The binder covered a largely helical surface of a carrier domain-containing protein from Planctomycetia, where nonpolar side chains lay among charged ones and were flanked by loops. The binder was a 121-residue nanobody. None of its variants was made or assayed, and all structures and binding effects described here were computed.

Target sequence: MRTTDELLEALGNVVRQTFPDRDFPDSVDLDTRAFGDLGLASIDLVVLAERLDAHFGRRLPFGVFLKGLRDRGAEDLSLGDLVAFLQQHAG

Starting nanobody sequence: EVQLVESGGGLVQAGGFLRLSCELRGSTFSRNIVAWFRQAPGKEREFVAGMDYSGRASEFVKGRFTISRDNAKSTVYLQMSSLKPEDTAIYFCARSEGDGRKLNFLFDLYWGRGTQVTVSS

The predicted pose of the binder on its target:
């Protein structure tokens, strides 16, 4: 089982590798928002999900995850949300 | 149900041009995220270009591949220029199921059958 810090670092690296032409902060934390802070758009999350599947070598259930956020009224997600999801499904 | 109809693949010489088309038949075309992915032999599928419901485009082969859309025809295009042998792959059109909300793109993505692009040297 990977730690929260290890997953956050991996996630940050995947984001930067996926979008190399974007200016992202050198450091991120669990409260960093995908849309509001990183400036990602909906299409970018589709791309990121495919890259995370590849990184972890398995099909991750992002559809269920994002539906859950939407059903709770969320309009953004944090890297903490993604880390928790990865802890549950990537290990 | 929205259906994906792909066209435009084929064999082309290096340095050439192709335009791939993907027709989305449905009343919510402007609310879909539409993207092109490609998969070369022995490699993982990779994102090429996409466009969300707000018109924001994301393109990984900058300077050579451009995504565009024609809402009147419910069609998204991938204009490919300066083609190289390493662009040889099956190109897939994909869309998310959604109603235009930011978090309404599901991993129950609808994929086309793919169209082969082969670039000879």
């Amino acid at each position: 089982m990977r730690t929260t810090d290890e997953l956050l670092e991996a996630l940050g690296n995947v984001v930067r590798q996926t979008f190399p032409d974007r200016d992202f902060p050198d450091s991120v934390d669990l409260d960093t928002r995908a849309f509001g802070d990183l400036g990602l758009a909906s299409i970018d999350l589709v791309v990121l999900a495919e890259r995370l599947d590849a990184h972890f070598g398995r099909r991750l259930p992002f559809g269920v995850f994002l539906k859950g956020l939407r059903d709770r009224g969320a309009e953004d997600l944090s890297l903490g949300d993604l880390v928790a999801f990865l802890q549950q499904h990537a290990g | 149900e929205v259906q994906l109809v792909e066209s435009g693949g084929g064999l082309v010489q290096a340095g050439g041009f192709l335009r791939l088309s993907c027709e989305l038949r449905g009343s919510t075309f402007s609310r879909n995220i539409v993207a092109w992915f490609r998969q070369a032999p022995g490699k993982e599928r990779e994102f090429v270009a996409g466009m969300d419901y707000s018109g924001r485009a994301s393109e990984f082969v900058k300077g050579r591949f451009t995504i565009s859309r024609d809402n009147a025809k419910s069609t998204v295009y991938l204009q490919m220029s300066s083609l190289k042998p390493e662009d040889t792959a099956i190109y897939f059109c994909a869309r998310s199921e959604g109603d235009g909300r930011k978090l309404n793109f599901l991993f129950d993505l609808y994929w086309g059958r793919g169209t082969q692009v082969t670039v000879s040297s």

Residues were numbered sequentially along each chain, without an antibody numbering scheme. All substitutions were in the nanobody, and each variant was built from and compared with the best design up to that point, termed the parent.

The first variant combined I33R and A35V in CDR1 with D52I in CDR2. The original residues only grazed the target: Ile33 at Ser42 and Ile43, Ala35 at Ile43, and Asp52 at Ala41 and Ser42. This variant was expected to bind more weakly than the parent. No reliable pose was obtained. Larger or branched side chains may have crowded this part of the interface, although their effects could not be separated.

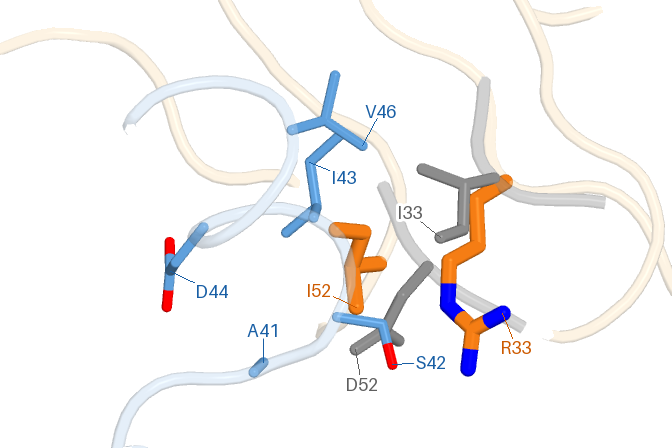
I33R and D52I superimposed on the parent's pose near target Ala41, Ser42 and Ile43, with old side chains in gray, new ones in orange and target residues in blue. In every panel, a dashed line is a polar contact in that particular model; the text follows the consensus of the predictions, so the two can differ.

I33V was paired with R56L in CDR2. Ile33 made only marginal contact, whereas Arg56 lay against target Ala41, hydrogen-bonded to the Gly39 backbone and sat near the like-charged Arg22. Following these substitutions, predicted binding was reduced. The complex could not be modelled with confidence. Leucine may have suited this partly polar edge poorly, but the shortening of residue 33 could also have contributed.

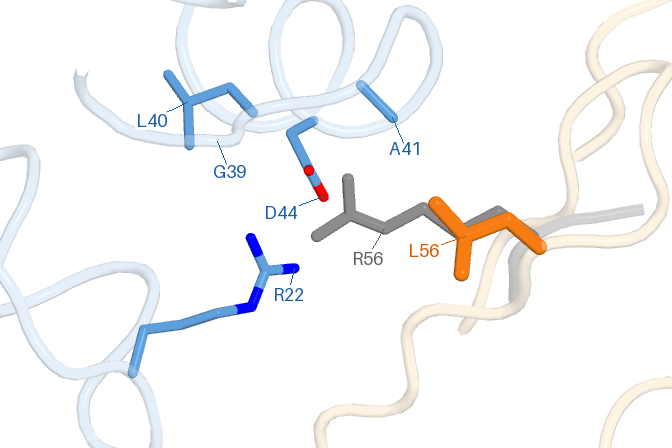
R56L superimposed on the parent's pose near target Arg22, Gly39 and Ala41.

L103K, F105S and F107L changed a run of hydrophobic CDR3 residues. Leu103 rested on target Phe35, Ala74 and Glu75, Phe105 on Ser42, Leu45 and Val46, and Phe107 on Gly63 and Leu66. When these were introduced, the model indicated looser binding. It gave no dependable pose. Placing a charge and a small polar group against this mostly nonpolar surface probably sacrificed too much hydrophobic burial at once.

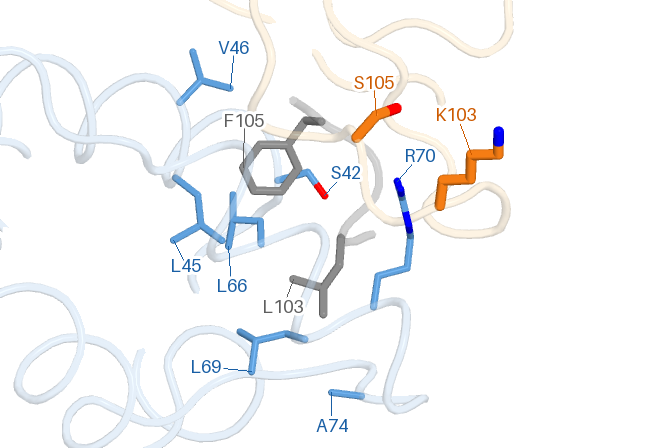
L103K and F105S superimposed on the parent's pose near target Leu45, Val46, Leu66 and Ala74.

Another variant carried R56P, N104T and F107I. Arg56 adjoined target Gly39 and Ala41, Asn104 lay against Arg70 and hydrogen-bonded to it, and Phe107 covered Gly63 and Leu66. This variant was expected to bind about as tightly as the parent, which was retained. Pro56 had no persistent contact and Thr104 only brushed Arg70, but Ile107 shifted onto target Lys67 and Arg70, and binder Arg101 also met Arg70. Binder Phe60 left target Val47. The gains may have offset the losses, and the Arg56 side chain appeared dispensable here.

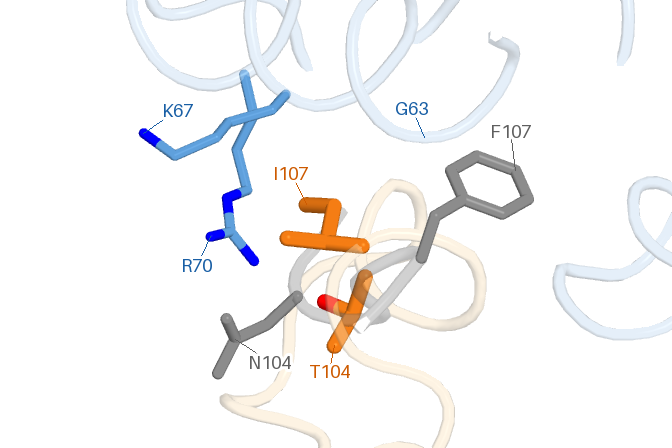
F107I and N104T near target Gly63, Lys67 and Arg70, with the parent superimposed on the variant's pose.

F105V and F107L replaced the phenylalanines that contacted target Ser42, Leu45 and Val46, and Gly63 and Leu66, respectively. Following these substitutions, predicted binding was essentially unaltered, and neither was kept. Val105 reached only Ser42, while Leu107 settled against Ala49, Phe62 and Leu66. Smaller side chains were thus tolerated, perhaps because both remained hydrophobic.

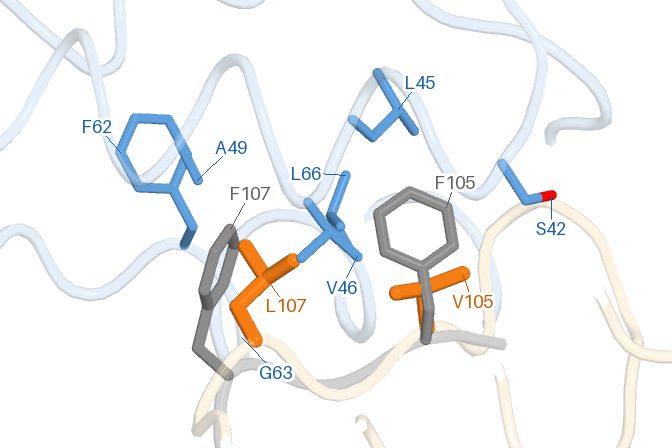
F105V and F107L near target Ser42, Val46, Ala49, Phe62 and Leu66.

N104D placed a negative charge where Asn104 had hydrogen-bonded to target Arg70. When it was introduced, the model indicated steady binding, and the parent stood. Asp104 made little contact with the arginine, which instead formed a salt bridge with binder Asp108. One polar interaction had apparently been exchanged for another.

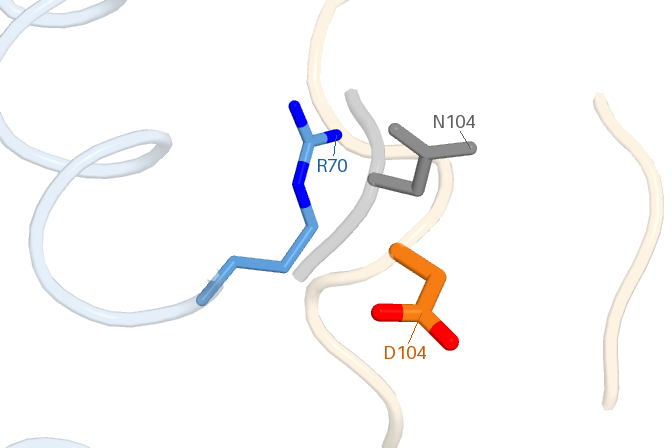
N104D beside target Arg70.

S96Y altered a serine near the base of CDR3 that had no persistent target contact. This variant was expected to bind more tightly, and it became the parent. Tyr96 reached target Val46, plausibly covering nonpolar surface beyond the reach of serine. The surroundings also adjusted: binder Leu103 met target Leu66, Gly100 made a backbone hydrogen bond to target Ser42, and Phe47 moved from target Ile43 to Glu50, while Ser58 lost its hydrogen bond to target Asp44.

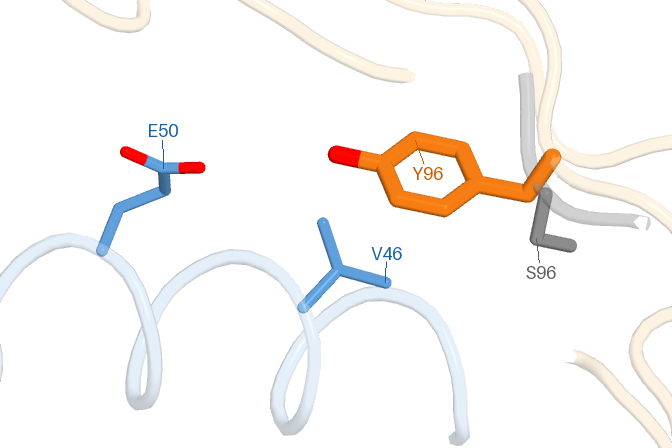
S96Y near target Val46 and Glu50.

Y96L exchanged the ring lying on target Val46 for an aliphatic side chain. Following this substitution, predicted binding was greatly reduced. No credible pose emerged. Since serine had supported a pose without touching Val46, losing that contact was an insufficient explanation. The branched leucine may have fitted poorly at the base of the loop.

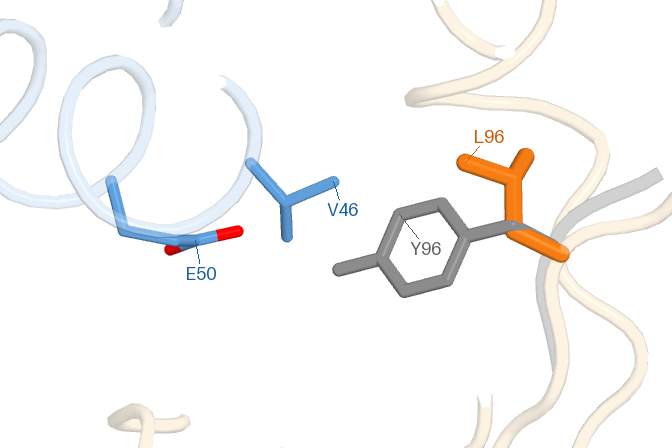
Y96L superimposed on the parent's pose near target Val46 and Glu50.

K102R was a conservative change at a CDR3 residue that lay on target Phe35 and hydrogen-bonded through its backbone to Ser42. When it was introduced, the model indicated looser binding. Arg102 preserved both interactions, but the Phe47, Gly100 and Leu103 contacts acquired with Tyr96 disappeared. A slight rearrangement of the loop may have been responsible, and new salt bridges from binder Lys62 to target Asp21 and from Asp99 to target Arg70 did not compensate.

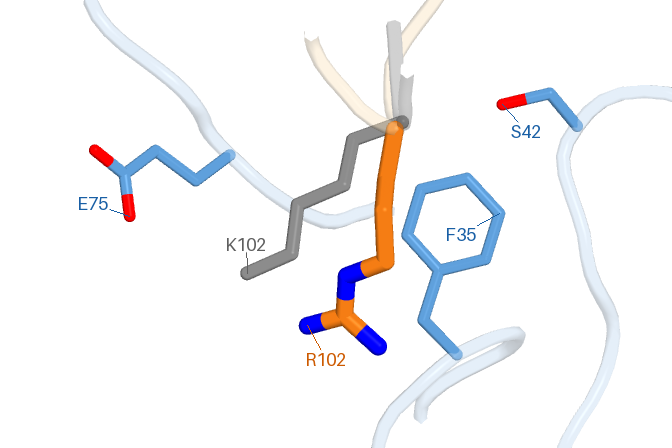
K102R near target Phe35, Ser42 and Glu75.

R56E and K102Q each removed a positive charge. Arg56 lay on target Ala41 and Ile43, near Arg22, and Lys102 contacted Phe35 and Ser42. This variant was expected to bind more weakly. Its placement on the target was uncertain. A more negative binder may have been disfavored near target Asp44 and Glu75, although neither substitution was examined alone.

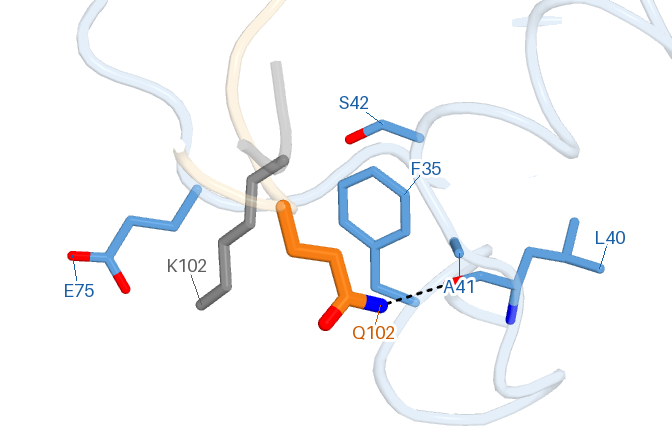
K102Q near target Phe35, Ser42 and Glu75.

S58V in CDR2 was combined with L106N in CDR3. Ser58 only skimmed target Phe19, Ile43, Asp44 and Val47, and Leu106 skimmed Leu66 and Arg70. Following these substitutions, predicted binding was enhanced, and both were carried forward. Val58 nestled against Phe19, Ile43 and Val47, while Asn106 hydrogen-bonded to Arg70. Binder Lys102 also gained a salt bridge to target Glu75. Each new side chain matched the polarity of its partners, so either could have contributed.

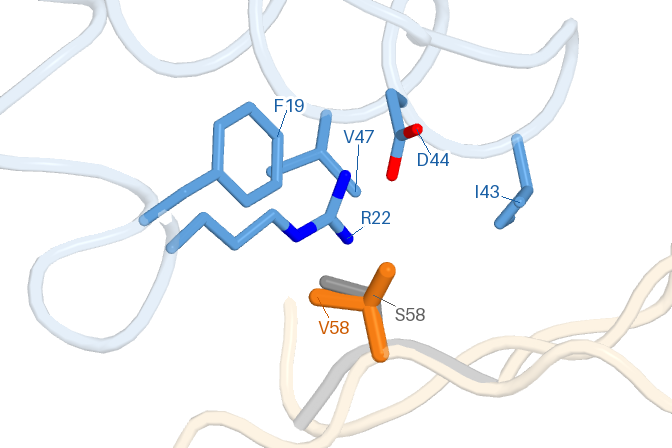
S58V near target Phe19, Ile43 and Val47.

Y53W in CDR2 accompanied K102R and N104G. Tyr53 and Asn104 had no lasting target contacts in this parent, while Lys102 engaged Phe35, Ser42 and Glu75. When these were introduced, the model indicated tighter binding, and the variant became the parent. Trp53 reached target Ser42, Gly104 grazed Arg70, and Arg102 kept the Phe35 and Ser42 contacts but not the salt bridge. Binder Ile33 also met target Val46. Because K102R alone had been unfavorable in an earlier parent, the gain may have come from the larger indole or from glycine allowing the loop to relax.

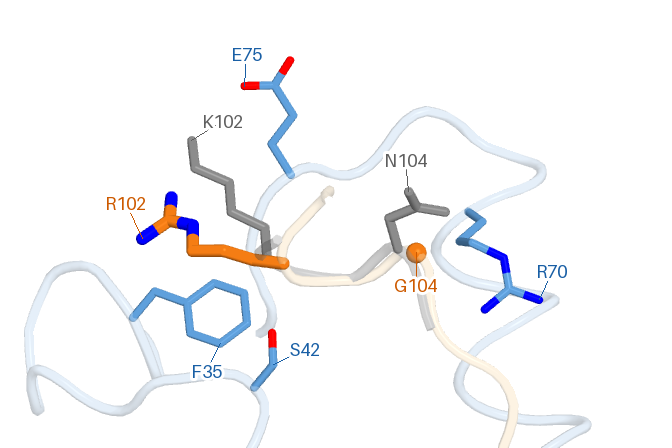
K102R and N104G near target Phe35, Ser42, Arg70 and Glu75.

V34M, R56N and N106S spanned the three CDRs. Val34 had no stable target contact, and Asn106 hydrogen-bonded to target Arg70. Arg56 contacted Gly39, Ala41 and Ile43 and formed a salt bridge with Asp44, but remained close to Arg22. This variant was expected to bind more tightly, and it replaced the parent. Asn56 retained only Ala41, neither Met34 nor Ser106 engaged the target, and binder Leu103 gained contact with target Leu69. The contacts did not readily explain the improvement, although relief of repulsion from Arg22 was one possibility.

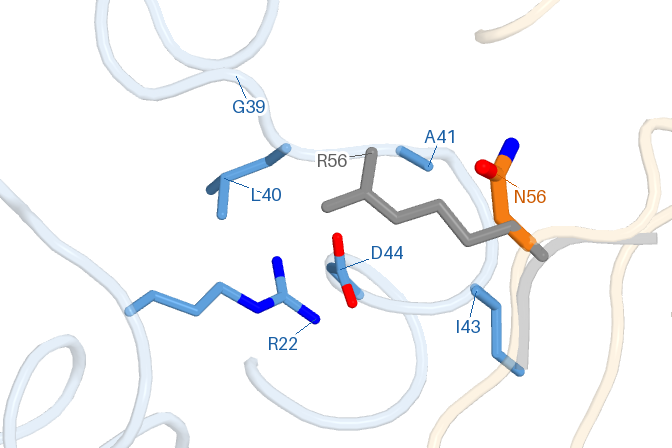
R56N near target Arg22, Gly39, Ala41 and Asp44.

D52M replaced an aspartate that now rested against target Ile43. Following this substitution, predicted binding was reduced. Met52 spread across Ala41, Ser42 and Ile43, but the neighboring Trp53 lost its contact with Ser42. The longer side chain may have displaced the indole, or the aspartate may have helped to shape CDR2.

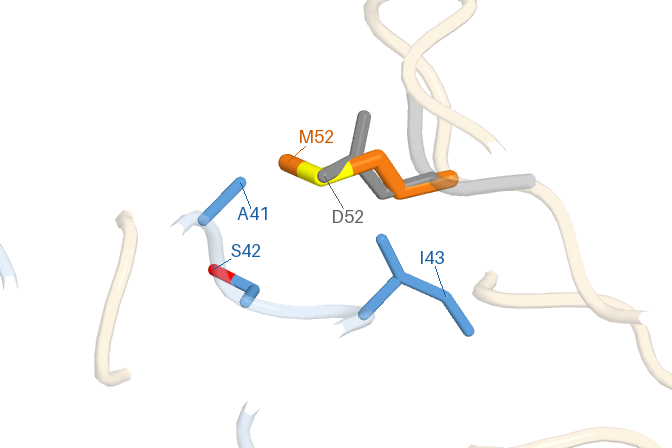
D52M near target Ala41, Ser42 and Ile43.

A57S, R101N and F107L were examined together. Ala57 lightly touched target Ile43, Arg101 lay near the like-charged Arg70, and Phe107 covered Val46, Ala49, Phe62 and Leu66. When these were introduced, the model indicated steady binding, and the parent was kept. Ser57 and Asn101 made only glancing contacts, and Leu107 retained all but Ala49. Binder Asp99 paired with target Arg70, whereas Leu103 lost its contacts with target Leu66, Leu69 and Arg70. Better electrostatics may have been balanced by poorer packing.

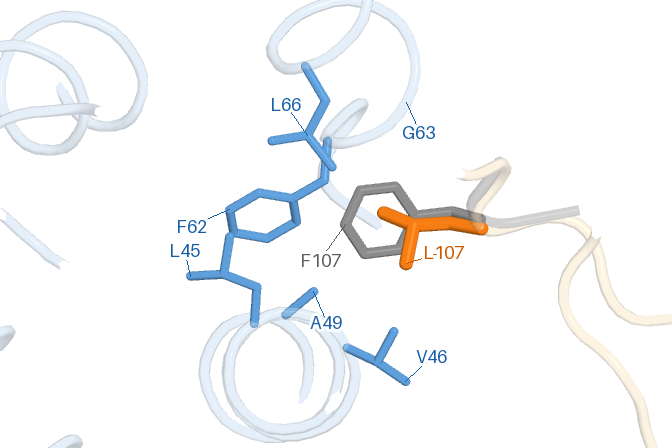
F107L near target Val46, Ala49, Phe62 and Leu66.

W53Y, N56R and Y96S restored starting residues at positions that contacted target Ser42, Ala41 and Val46, respectively. This variant was expected to bind more weakly. Tyr53 and Ser96 no longer engaged the target, and Arg56 recovered its bonds to Gly39 and Asp44 along with its proximity to Arg22. The lost aromatic packing probably mattered, consistent with the earlier effect of S96Y alone.

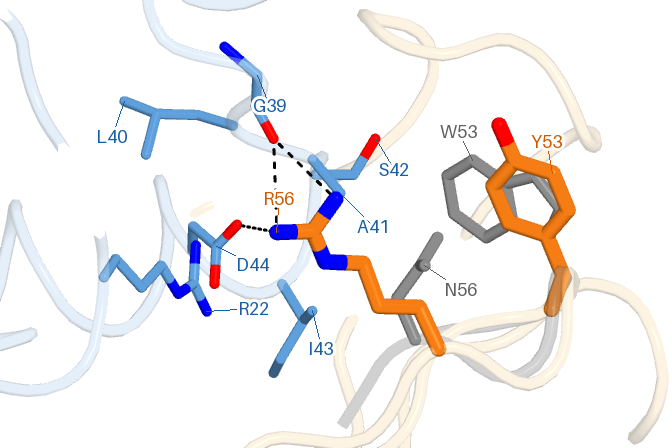
N56R and W53Y near target Arg22, Gly39, Ser42 and Asp44.

F105W, F107Y and L109P all fell in CDR3. Phe105 lay on target Ser42, Leu45, Val46 and Leu66, with a backbone hydrogen bond to Arg70. Phe107 covered Val46, Ala49, Phe62 and Leu66, and Leu109 had no regular contact. Following these substitutions, predicted binding was enhanced, and all were kept. Trp105 preserved the earlier contacts and added a hydrogen bond to Ser42. Tyr107 exchanged Leu66 for Gly63 and hydrogen-bonded to Glu50, while Pro109 stayed clear of the target. Rings that combined burial with hydrogen bonding plausibly suited this polar-rimmed patch, though proline may also have stiffened the loop.

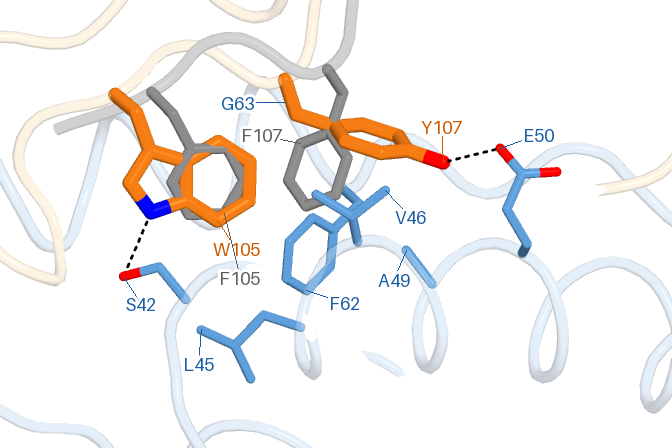
F105W and F107Y near target Ser42, Leu45, Val46, Glu50 and Phe62.

This variant was the best overall, with a confidently modelled interface and far stronger predicted binding than the starting nanobody. It carried V34M, Y53W, R56N, S58V, S96Y, K102R, N104G, F105W, L106S, F107Y and L109P.

Final nanobody sequence: EVQLVESGGGLVQAGGFLRLSCELRGSTFSRNIMAWFRQAPGKEREFVAGMDWSGNAVEFVKGRFTISRDNAKSTVYLQMSSLKPEDTAIYFCARYEGDGRRLGWSYDPYWGRGTQVTVSS

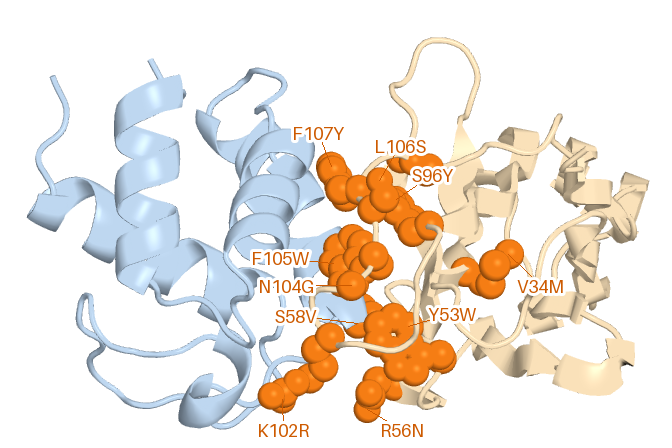
The final complex, with the target in pale blue, the nanobody in pale orange and side chains that differ from the start as orange spheres.

Overall, the predictions favored aromatic coverage of the target surface around Val46. Tyrosine at binder position 96 had the clearest individual support. Tryptophan at 105 and tyrosine at 107, selected as part of a group, covered target Leu45, Val46, Ala49, Phe62 and Leu66 while hydrogen-bonding to Ser42 and Glu50. Leucine at 103 and a long basic residue at 102 held target Phe35. In CDR2, the favored combinations placed valine at 58 against target Phe19, Ile43 and Val47, tryptophan at 53 over Ser42, and neutral asparagine at 56 beside Ala41. Framework Phe47 and Phe60 covered target Val47, and Lys62 paired with target Asp21.

The predictions disfavored leucine at binder position 96, methionine at 52, and arginine at 102 when introduced alone. They also disfavored combinations that enlarged residues 33, 35 and 52, made 103 and 105 polar, or removed the positive charges at 56 and 102 together. Side-chain hydrogen bonds to target Arg70 appeared dispensable, and added salt bridges did not reliably improve predicted binding when nonpolar packing was lost.